# Antibody Fv substitutions against an excisionase-family DNA-binding protein

The target is a DNA binding domain-containing protein of the excisionase family, from Alphaproteobacteria.

Target sequence: MRKQTDVGALQALLSLAEVCGILRLSPKTLQRRIAAGELPVIRDGRRVHVLPADLQRYIAARRSQ

Starting Fv, with heavy (H:) and light (L:) chains each numbered sequentially and target residues left unprefixed: VH: QVQLVQSGAEVKKPGSSVKVSCKASGGSIRNLVISWVRQAPGQGLEWMGWIIRLFDVTNYAQKFQGRVIITADESSNTAYMELNSLKSEDTAVYYCAKGTFFSSPTSTDSDGFAFDIWGQGTMVTVSS VL: DIVLTQTPLSLPVSLGDQASISCRSSQSLEFDDGDNLLHWYLQKPGQSPKLLIYKASNRFSGVPDRFSGSGSGTDFTLKISRVEAEDLGVYFCSQFTYRSPLTFGAGTKLELK

Predicted starting complex, target first:
């Protein structure tokens, strides 16, 4: 798992499990948010990842009403 | 390899505040999940909260909500824990710790979160 | 909050003994994929805690194979097949799930008779 790359402008991809931990959400709830289009994901076969920038935007959007 | 080095021991009076630092090396504090855990003399461990600077997320244990402030400064690569309105029962060793999510290649919905790197601890004594 | 209850609180041993430490959780720590999110730490005298076992049964890097974790749901066990002097100290179980803030058991002190 590559979580903390600091190689210039490159960013690590987040697993759905990491996103659940960060957001304090159940996996079922997170999957519903993804299905609703609220959090963009990168799909590669069975693997699903989240860009840190997309998670940042998701968090910022939910702080405001 | 990440290392965490904490500020020195402190002696405080009841009613005052303390701010403990935790300097990271071997990695950017921005990308670390930093928790604070305390241990009263001869007692067990008590999680106080965490910060993830990359996402500006903080979570505090309910017992400390309103008294603890956890921050991180990227420019100094240092996390801080401030505890206000100190009482004698706040006498403890305060640890910063880096957590890791232990994922398996097939894990999609569960992840073990545990502390793989700990600071050396900072003794805070609260006495009149 | 999820409460973790460790037994015994003190476990006197001789070097070479087998040791067994229990942790009981107030709520199930088993998740849909069969993982059990219960972890074990050792704190040697005068040191910071160190991770031993994650997700009930997985040894952390550098942990000798005389340590083994088992259990599921609410009941978990840490076993040491042959206690060595370097194993003495206090053992803590811990959990962190989306349902509860991170909590620790009260600890089990492994000490010489």
């Amino acid at each position: 798992m590559r979580k903390q790359t600091d190689v210039g402008a490159l960013q690590a991809l987040l697993s759905l499990a990491e996103v659940c931990g960060i957001l304090r959400l159940s996996p079922k709830t997170l999957q519903r948010r993804i299905a609703a289009g609220e959090l963009p994901v990168i799909r590669d076969g069975r693997r699903v990842h989240v860009l840190p920038a997309d998670l940042q935007r998701y968090i910022a959007a939910r702080r405001s009403q | 390899q990440v290392q965490l080095v904490q500020s020195g021991a402190e002696v405080k009076k009841p009613g005052s505040s303390v701010k403990v630092s935790c300097k990271a090396s071997g990695g950017s504090i921005r990308n670390l999940v930093i928790s604070w855990v305390r241990q009263a003399p001869g007692q067990g461990l008590e999680w106080m909260g965490w910060i993830i600077r990359l996402f500006d997320v903080t979570n505090y244990a309910q017992k400390f909500q309103g008294r603890v402030i956890i921050t991180a400064d990227e420019s100094s690569n240092t996390a801080y824990m401030e505890l206000n309105s100190l009482k004698s029962e706040d006498t403890a060793v305060y640890y910063c710790a880096k957590g890791t999510f232990f994922s398996s290649p097939t894990s999609t919905d569960s992840d073990g979160f545990a502390f793989d790197i700990w600071g050396q601890g900072t003794m805070v004594t609260v006495s009149s | 909050d999820i409460v973790l209850t460790q037994t015994p609180l003190s476990l006197p041993v001789s070097l070479g003994d087998q040791a067994s430490i229990s942790c009981r959780s107030s709520q199930s720590l088993e998740f849909d994929d069969g993982d059990n999110l219960l972890h074990w730490y050792l704190q040697k005298p005068g040191q910071s805690p160190k991770l031993l076992i994650y997700k009930a049964s997985n040894r952390f890097s550098g942990v000798p194979d005389r340590f083994s974790g088992s259990g599921s749901g609410t009941d978990f066990t840490l076993k040491i097949s042959r206690v060595e002097a370097e194993d003495l100290g206090v053992y803590f179980c811990s959990q962190f799930t989306y349902r509860s803030p991170l909590t620790f058991g009260a600890g089990t002190k492994l000490e010489l008779k």

No experiment stands behind the structures or binding outcomes given here; all are predictions.

1. Due to leucine in place of H:Phe55, the predicted interaction is undermined relative to the reference, the best design so far and at this point the starting Fv. The CDR-H2 phenylalanine lies against a largely nonpolar patch formed by Leu14, Ile22, Pro52, Leu55, Gln56 and Ile59. The mutant cannot be placed reliably, which suggests that leucine, though hydrophobic, is too small to replace the ring.

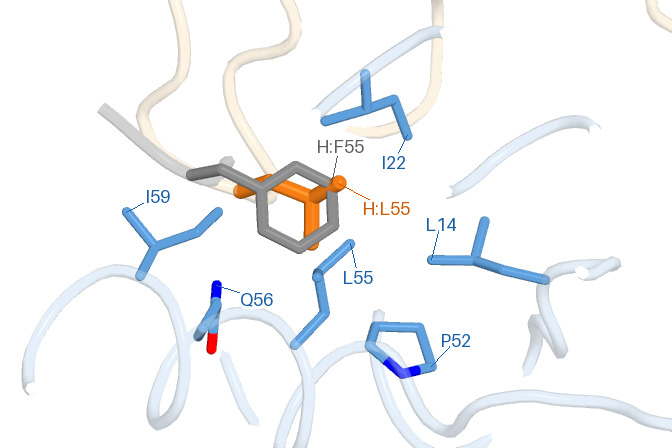
Leucine in place of H:Phe55 near Leu14, Ile22, Leu55 and Ile59, with the old side chain gray, the new one orange and target residues blue. These views use one predicted model apiece and draw its polar contacts as dashes; the text follows the consensus of the predictions, so the two can differ.

2. The mutant with arginine in place of H:Asp111 and leucine in place of L:Tyr98 behaves in the model as a compromised binder. The CDR-H3 aspartate touches Ala17, while the CDR-L3 tyrosine covers the stretch from Arg24 to Pro27. The new binding mode is uncertain, and the charge reversal cannot be separated from the loss of the ring.

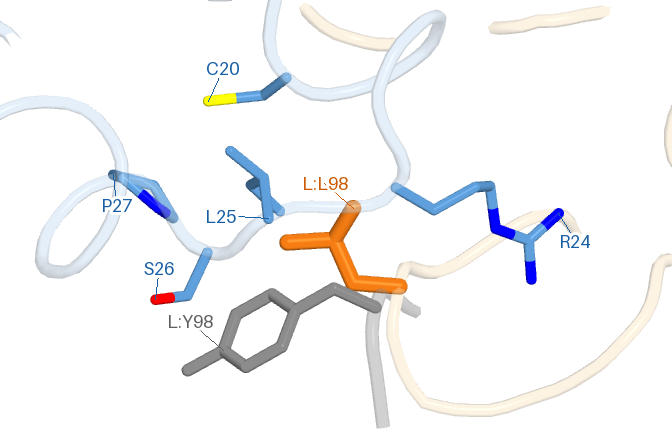
Leucine in place of L:Tyr98, with Cys20 and Arg24 to Pro27.

3. Checked in silico, tyrosine in place of H:Leu54 together with valine in place of H:Thr108 looks like an upgrade. Tyrosine keeps the backbone hydrogen bond to Gln56 and adds packing against Leu10, Pro52 and Gln56. In CDR-H3, valine rests on Leu16, where threonine only grazes Leu16 and Ala17. Both plausibly bury more nonpolar surface, but the pose also shifts and neither can take sole credit. This mutant becomes the reference.

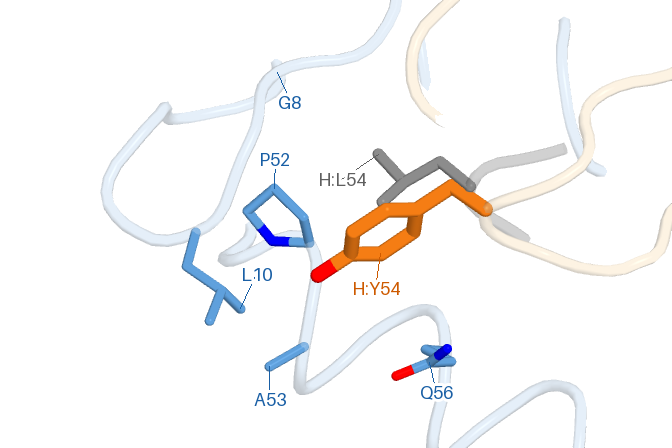
Tyrosine in place of H:Leu54, with Leu10, Pro52 and Gln56.

4. Lysine in place of L:Tyr98, set against the reference, is predicted to bind far more weakly. The tyrosine lies along Leu25, Ser26 and Pro27, and without it no dependable pose emerges. A flexible cation is probably a poor substitute for a flat ring here, particularly near the positive Arg24.

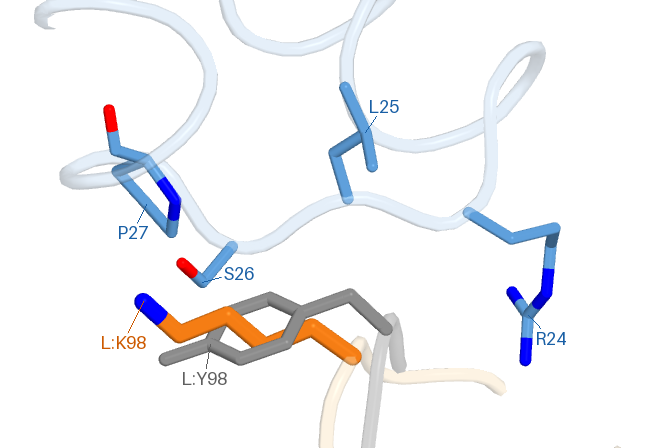
Lysine in place of L:Tyr98, with Arg24 to Pro27.

5. Due to glycine in place of H:Tyr54, the modelled interaction is weakened. Glycine has no side chain to meet Leu10, Pro52 and Gln56, and it may also loosen CDR-H2. The mutant's placement is doubtful, so the fate of the backbone hydrogen bond to Gln56 is unknown.

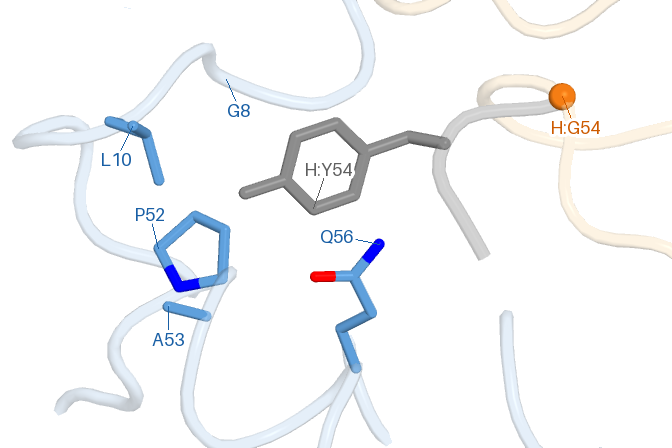
Glycine in place of H:Tyr54, with Leu10, Pro52 and Gln56.

6. The mutant with valine in place of H:Ile52 behaves as a poorer binder in the prediction. The CDR-H2 isoleucine reaches the target's Ile22, whereas valine, one carbon smaller, makes no consistent contact. A new contact between H:Asn59 and Arg24 apparently fails to compensate.

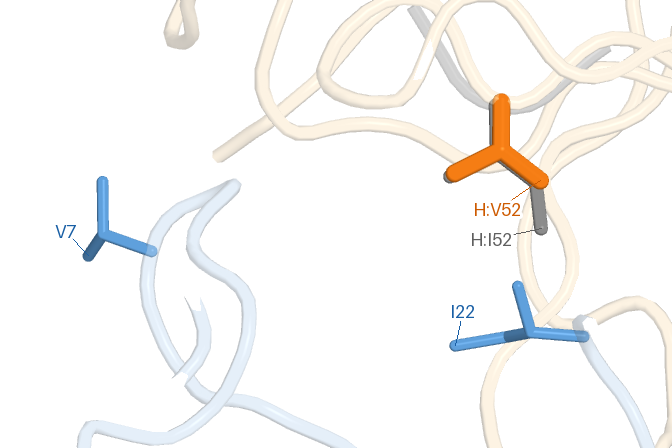
Valine in place of H:Ile52, with Val7 and Ile22.

7. Checked in silico, tyrosine in place of L:Phe96 with glutamate in place of L:Tyr98 looks like a severe downgrade. In the reference these CDR-L3 rings meet Arg24 and the Leu25 to Pro27 stretch, respectively; the mutant's pose is unresolved. The added hydroxyl cannot be judged alone, but every mutant lacking the L:Tyr98 ring has fared badly, whether the replacement is nonpolar, positive or negative.

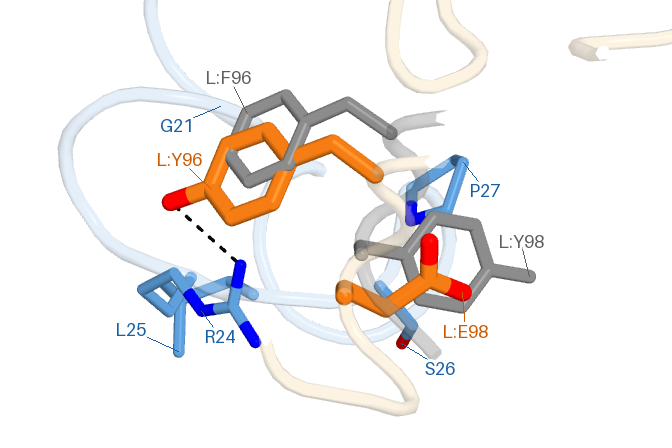
Tyrosine in place of L:Phe96 and glutamate in place of L:Tyr98, with Gly21 and Arg24 to Pro27.

8. Against the reference, tyrosine in place of H:Thr106 is predicted to bind more strongly. The CDR-H3 threonine has no lasting contact with the target, while tyrosine reaches Arg46 and Arg47. Aromatic rings pair well with arginine through stacking and cation–π attraction, which may account for the gain. The substitution is carried forward.

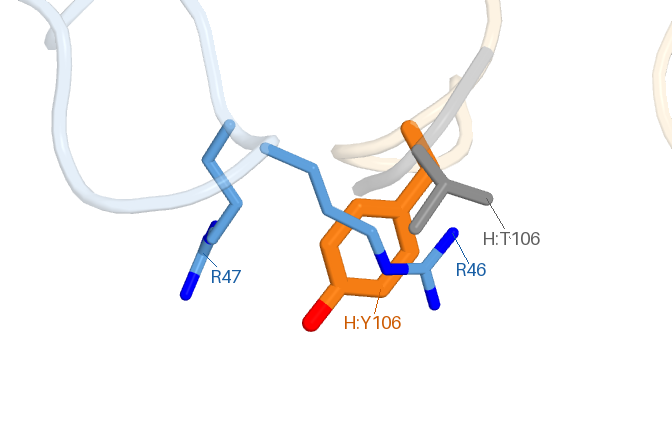
Tyrosine in place of H:Thr106, with Arg46 and Arg47.

9. With tryptophan in place of H:Val108, the computed interaction is essentially undisturbed. Valine by now sits against Pro27, while the indole meets Leu16, Leu30, Gln31 and Ile34 instead. The wider contact brings no clear benefit, for reasons the contacts do not reveal, and the reference keeps valine.

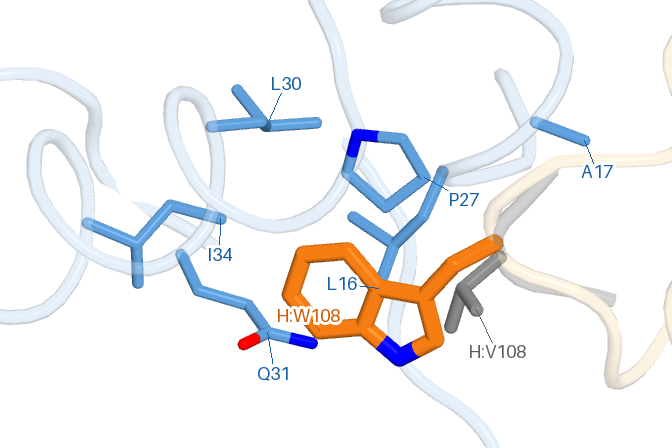
Tryptophan in place of H:Val108, with Leu16, Pro27, Leu30, Gln31 and Ile34.

10. The mutant with tyrosine in place of H:Phe55 and glutamate in place of H:Ser110 is modelled as a badly compromised binder. The phenylalanine occupies its nonpolar patch and makes a backbone hydrogen bond to Arg63, whereas the CDR-H3 serine just brushes Ala17. No trustworthy pose remains. A buried hydroxyl could be costly, as could a new negative charge near Glu18, and the two effects are not separated.

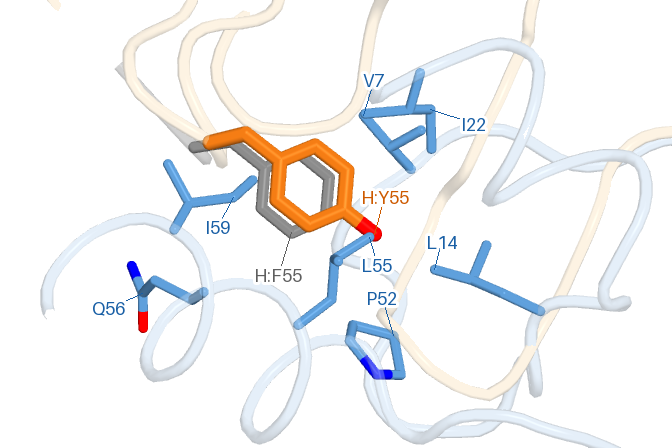
Tyrosine in place of H:Phe55, with Leu14, Ile22, Leu55 and Ile59.

11. Checked in silico, proline in place of H:Asp111 looks like a wash. The pose shifts, and proline contacts Glu18 and Gly21 as well as Ala17, which the aspartate already touches. The negative charge thus seems dispensable, but the reference is unchanged.

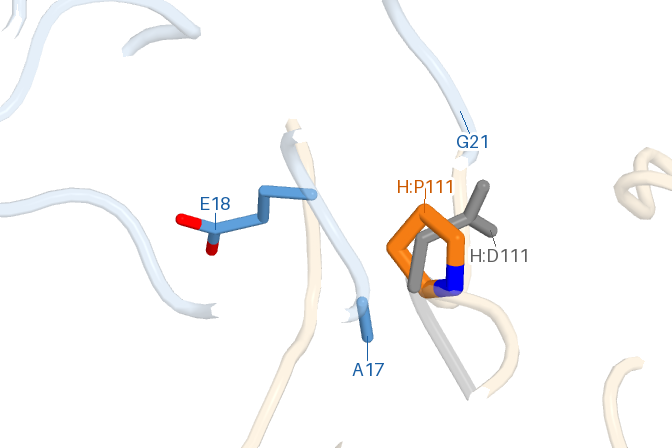
Proline in place of H:Asp111, with Ala17, Glu18 and Gly21.

12. Compared with the reference, aspartate in place of H:Asn31 is predicted to bind much more weakly. The CDR-H1 asparagine only skims Ala9, and aspartate skims Gly8 and Ala9 in a shifted pose. Such light contacts do not explain so large a loss, although exchanging a hydrogen-bond donor for a charge beside the target's backbone may contribute.

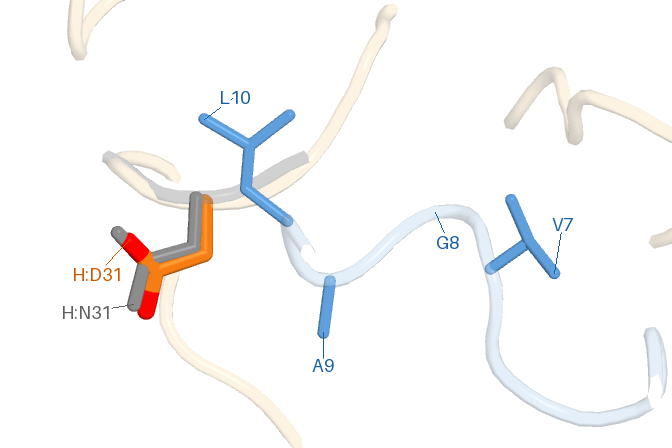
Aspartate in place of H:Asn31, with Val7 to Leu10.

13. Due to methionine in place of H:Phe102, the predicted interaction is reinforced. The CDR-H3 phenylalanine makes only glancing contact with Gln4, and methionine is just as lightly engaged with Ala12 and Leu13. The pose moves, so the flexible side chain may let other residues settle better, but its own contacts do not account for the gain. This mutant becomes the reference.

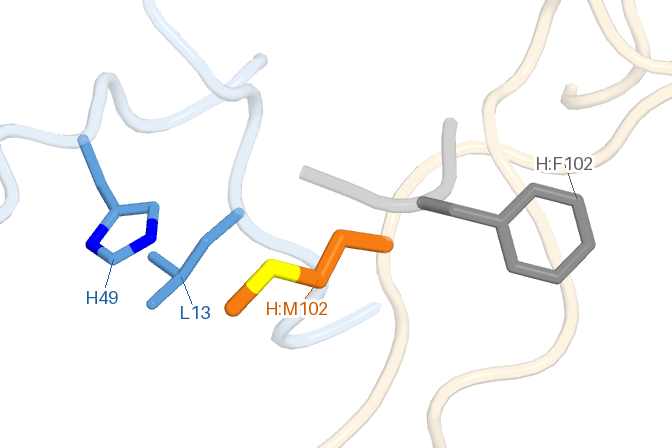
Methionine in place of H:Phe102, with Leu13 and His49.

14. The mutant with isoleucine in place of H:Phe101 and leucine in place of H:Phe113 behaves in the model as a greatly impaired binder. Both CDR-H3 rings press on Ile22, and H:Phe101 also meets Leu14 and Glu18. The aliphatic pair yields no credible pose, suggesting that at least one ring is needed.

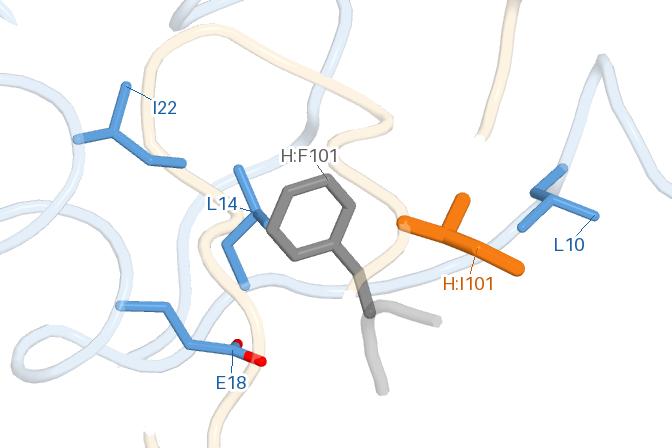
Isoleucine in place of H:Phe101, with Leu14, Glu18 and Ile22.

15. Checked in silico, asparagine in place of H:Tyr54 with leucine in place of H:Phe55 looks like a major downgrade. Asparagine retains the backbone hydrogen bond to Gln56 but gives up the packing against Pro52 and Gln56. Leucine holds only Ile22 and Gln56, losing Leu14, Pro52, Leu55, Ile59 and the bond to Arg63. The pose shifts, and H:Phe101 leaves Ile22. Together with mutants 1 and 5, this suggests that both rings matter.

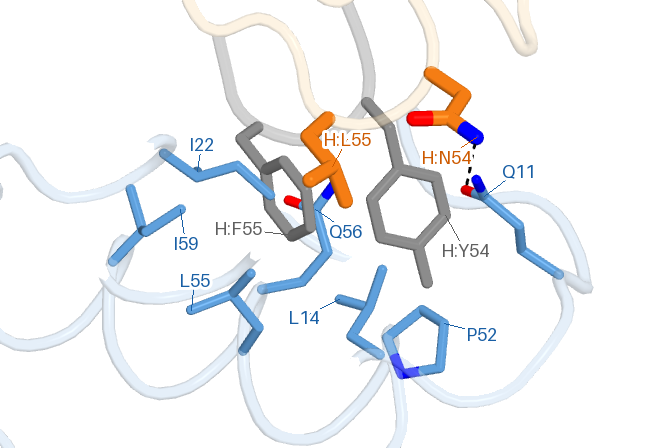
Asparagine in place of H:Tyr54 and leucine in place of H:Phe55, with Leu14, Ile22, Pro52, Gln56 and Ile59.

The best design is mutant 13, which carries H:Tyr54, H:Met102, H:Tyr106 and H:Val108. It is predicted to bind far better than the starting Fv, and its interface is modelled with confidence.

Final sequence: VH: QVQLVQSGAEVKKPGSSVKVSCKASGGSIRNLVISWVRQAPGQGLEWMGWIIRYFDVTNYAQKFQGRVIITADESSNTAYMELNSLKSEDTAVYYCAKGTFMSSPYSVDSDGFAFDIWGQGTMVTVSS VL: DIVLTQTPLSLPVSLGDQASISCRSSQSLEFDDGDNLLHWYLQKPGQSPKLLIYKASNRFSGVPDRFSGSGSGTDFTLKISRVEAEDLGVYFCSQFTYRSPLTFGAGTKLELK

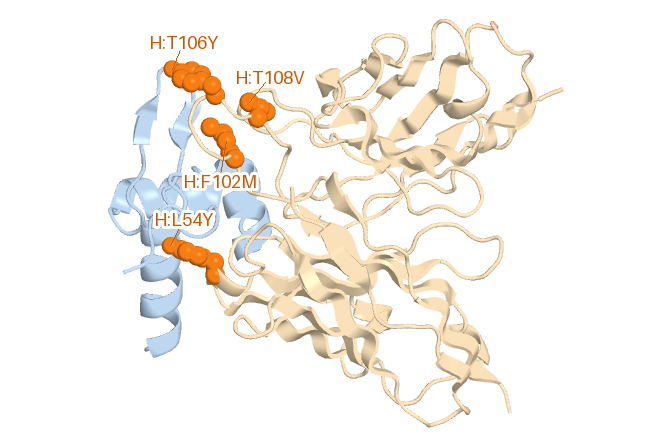
The final complex, with the target pale blue, the binder pale orange and side chains that differ from the start as orange spheres.

The predictions favor large hydrophobic side chains around the target's Ile22 and its neighboring patch. These are phenylalanine at H:55, tyrosine at H:54 against Pro52 and Gln56, isoleucine at H:52, and the H:Phe101 and H:Phe113 pair, joined by the untested H:Trp50. On the light chain they favor tyrosine at L:98 along Leu25 to Pro27, within a CDR-L3 that makes backbone hydrogen bonds to Arg24. Neutral asparagine is preferred at H:31, where it bonds to the Gly8 backbone in the final model. That model also has salt bridges from L:Asp33 and L:Asp35 to Arg47, though neither is tested.

Elsewhere in CDR-H3 there is more latitude. Methionine at H:102 and tyrosine at H:106 each improve the prediction, although neither is among the final model's main contacts, and H:108 accepts tryptophan and H:111 proline. The changes to avoid are smaller side chains at H:52, H:54 or H:55, joint removal of the H:101 and H:113 rings, loss of the ring at L:98, and a negative charge at H:31.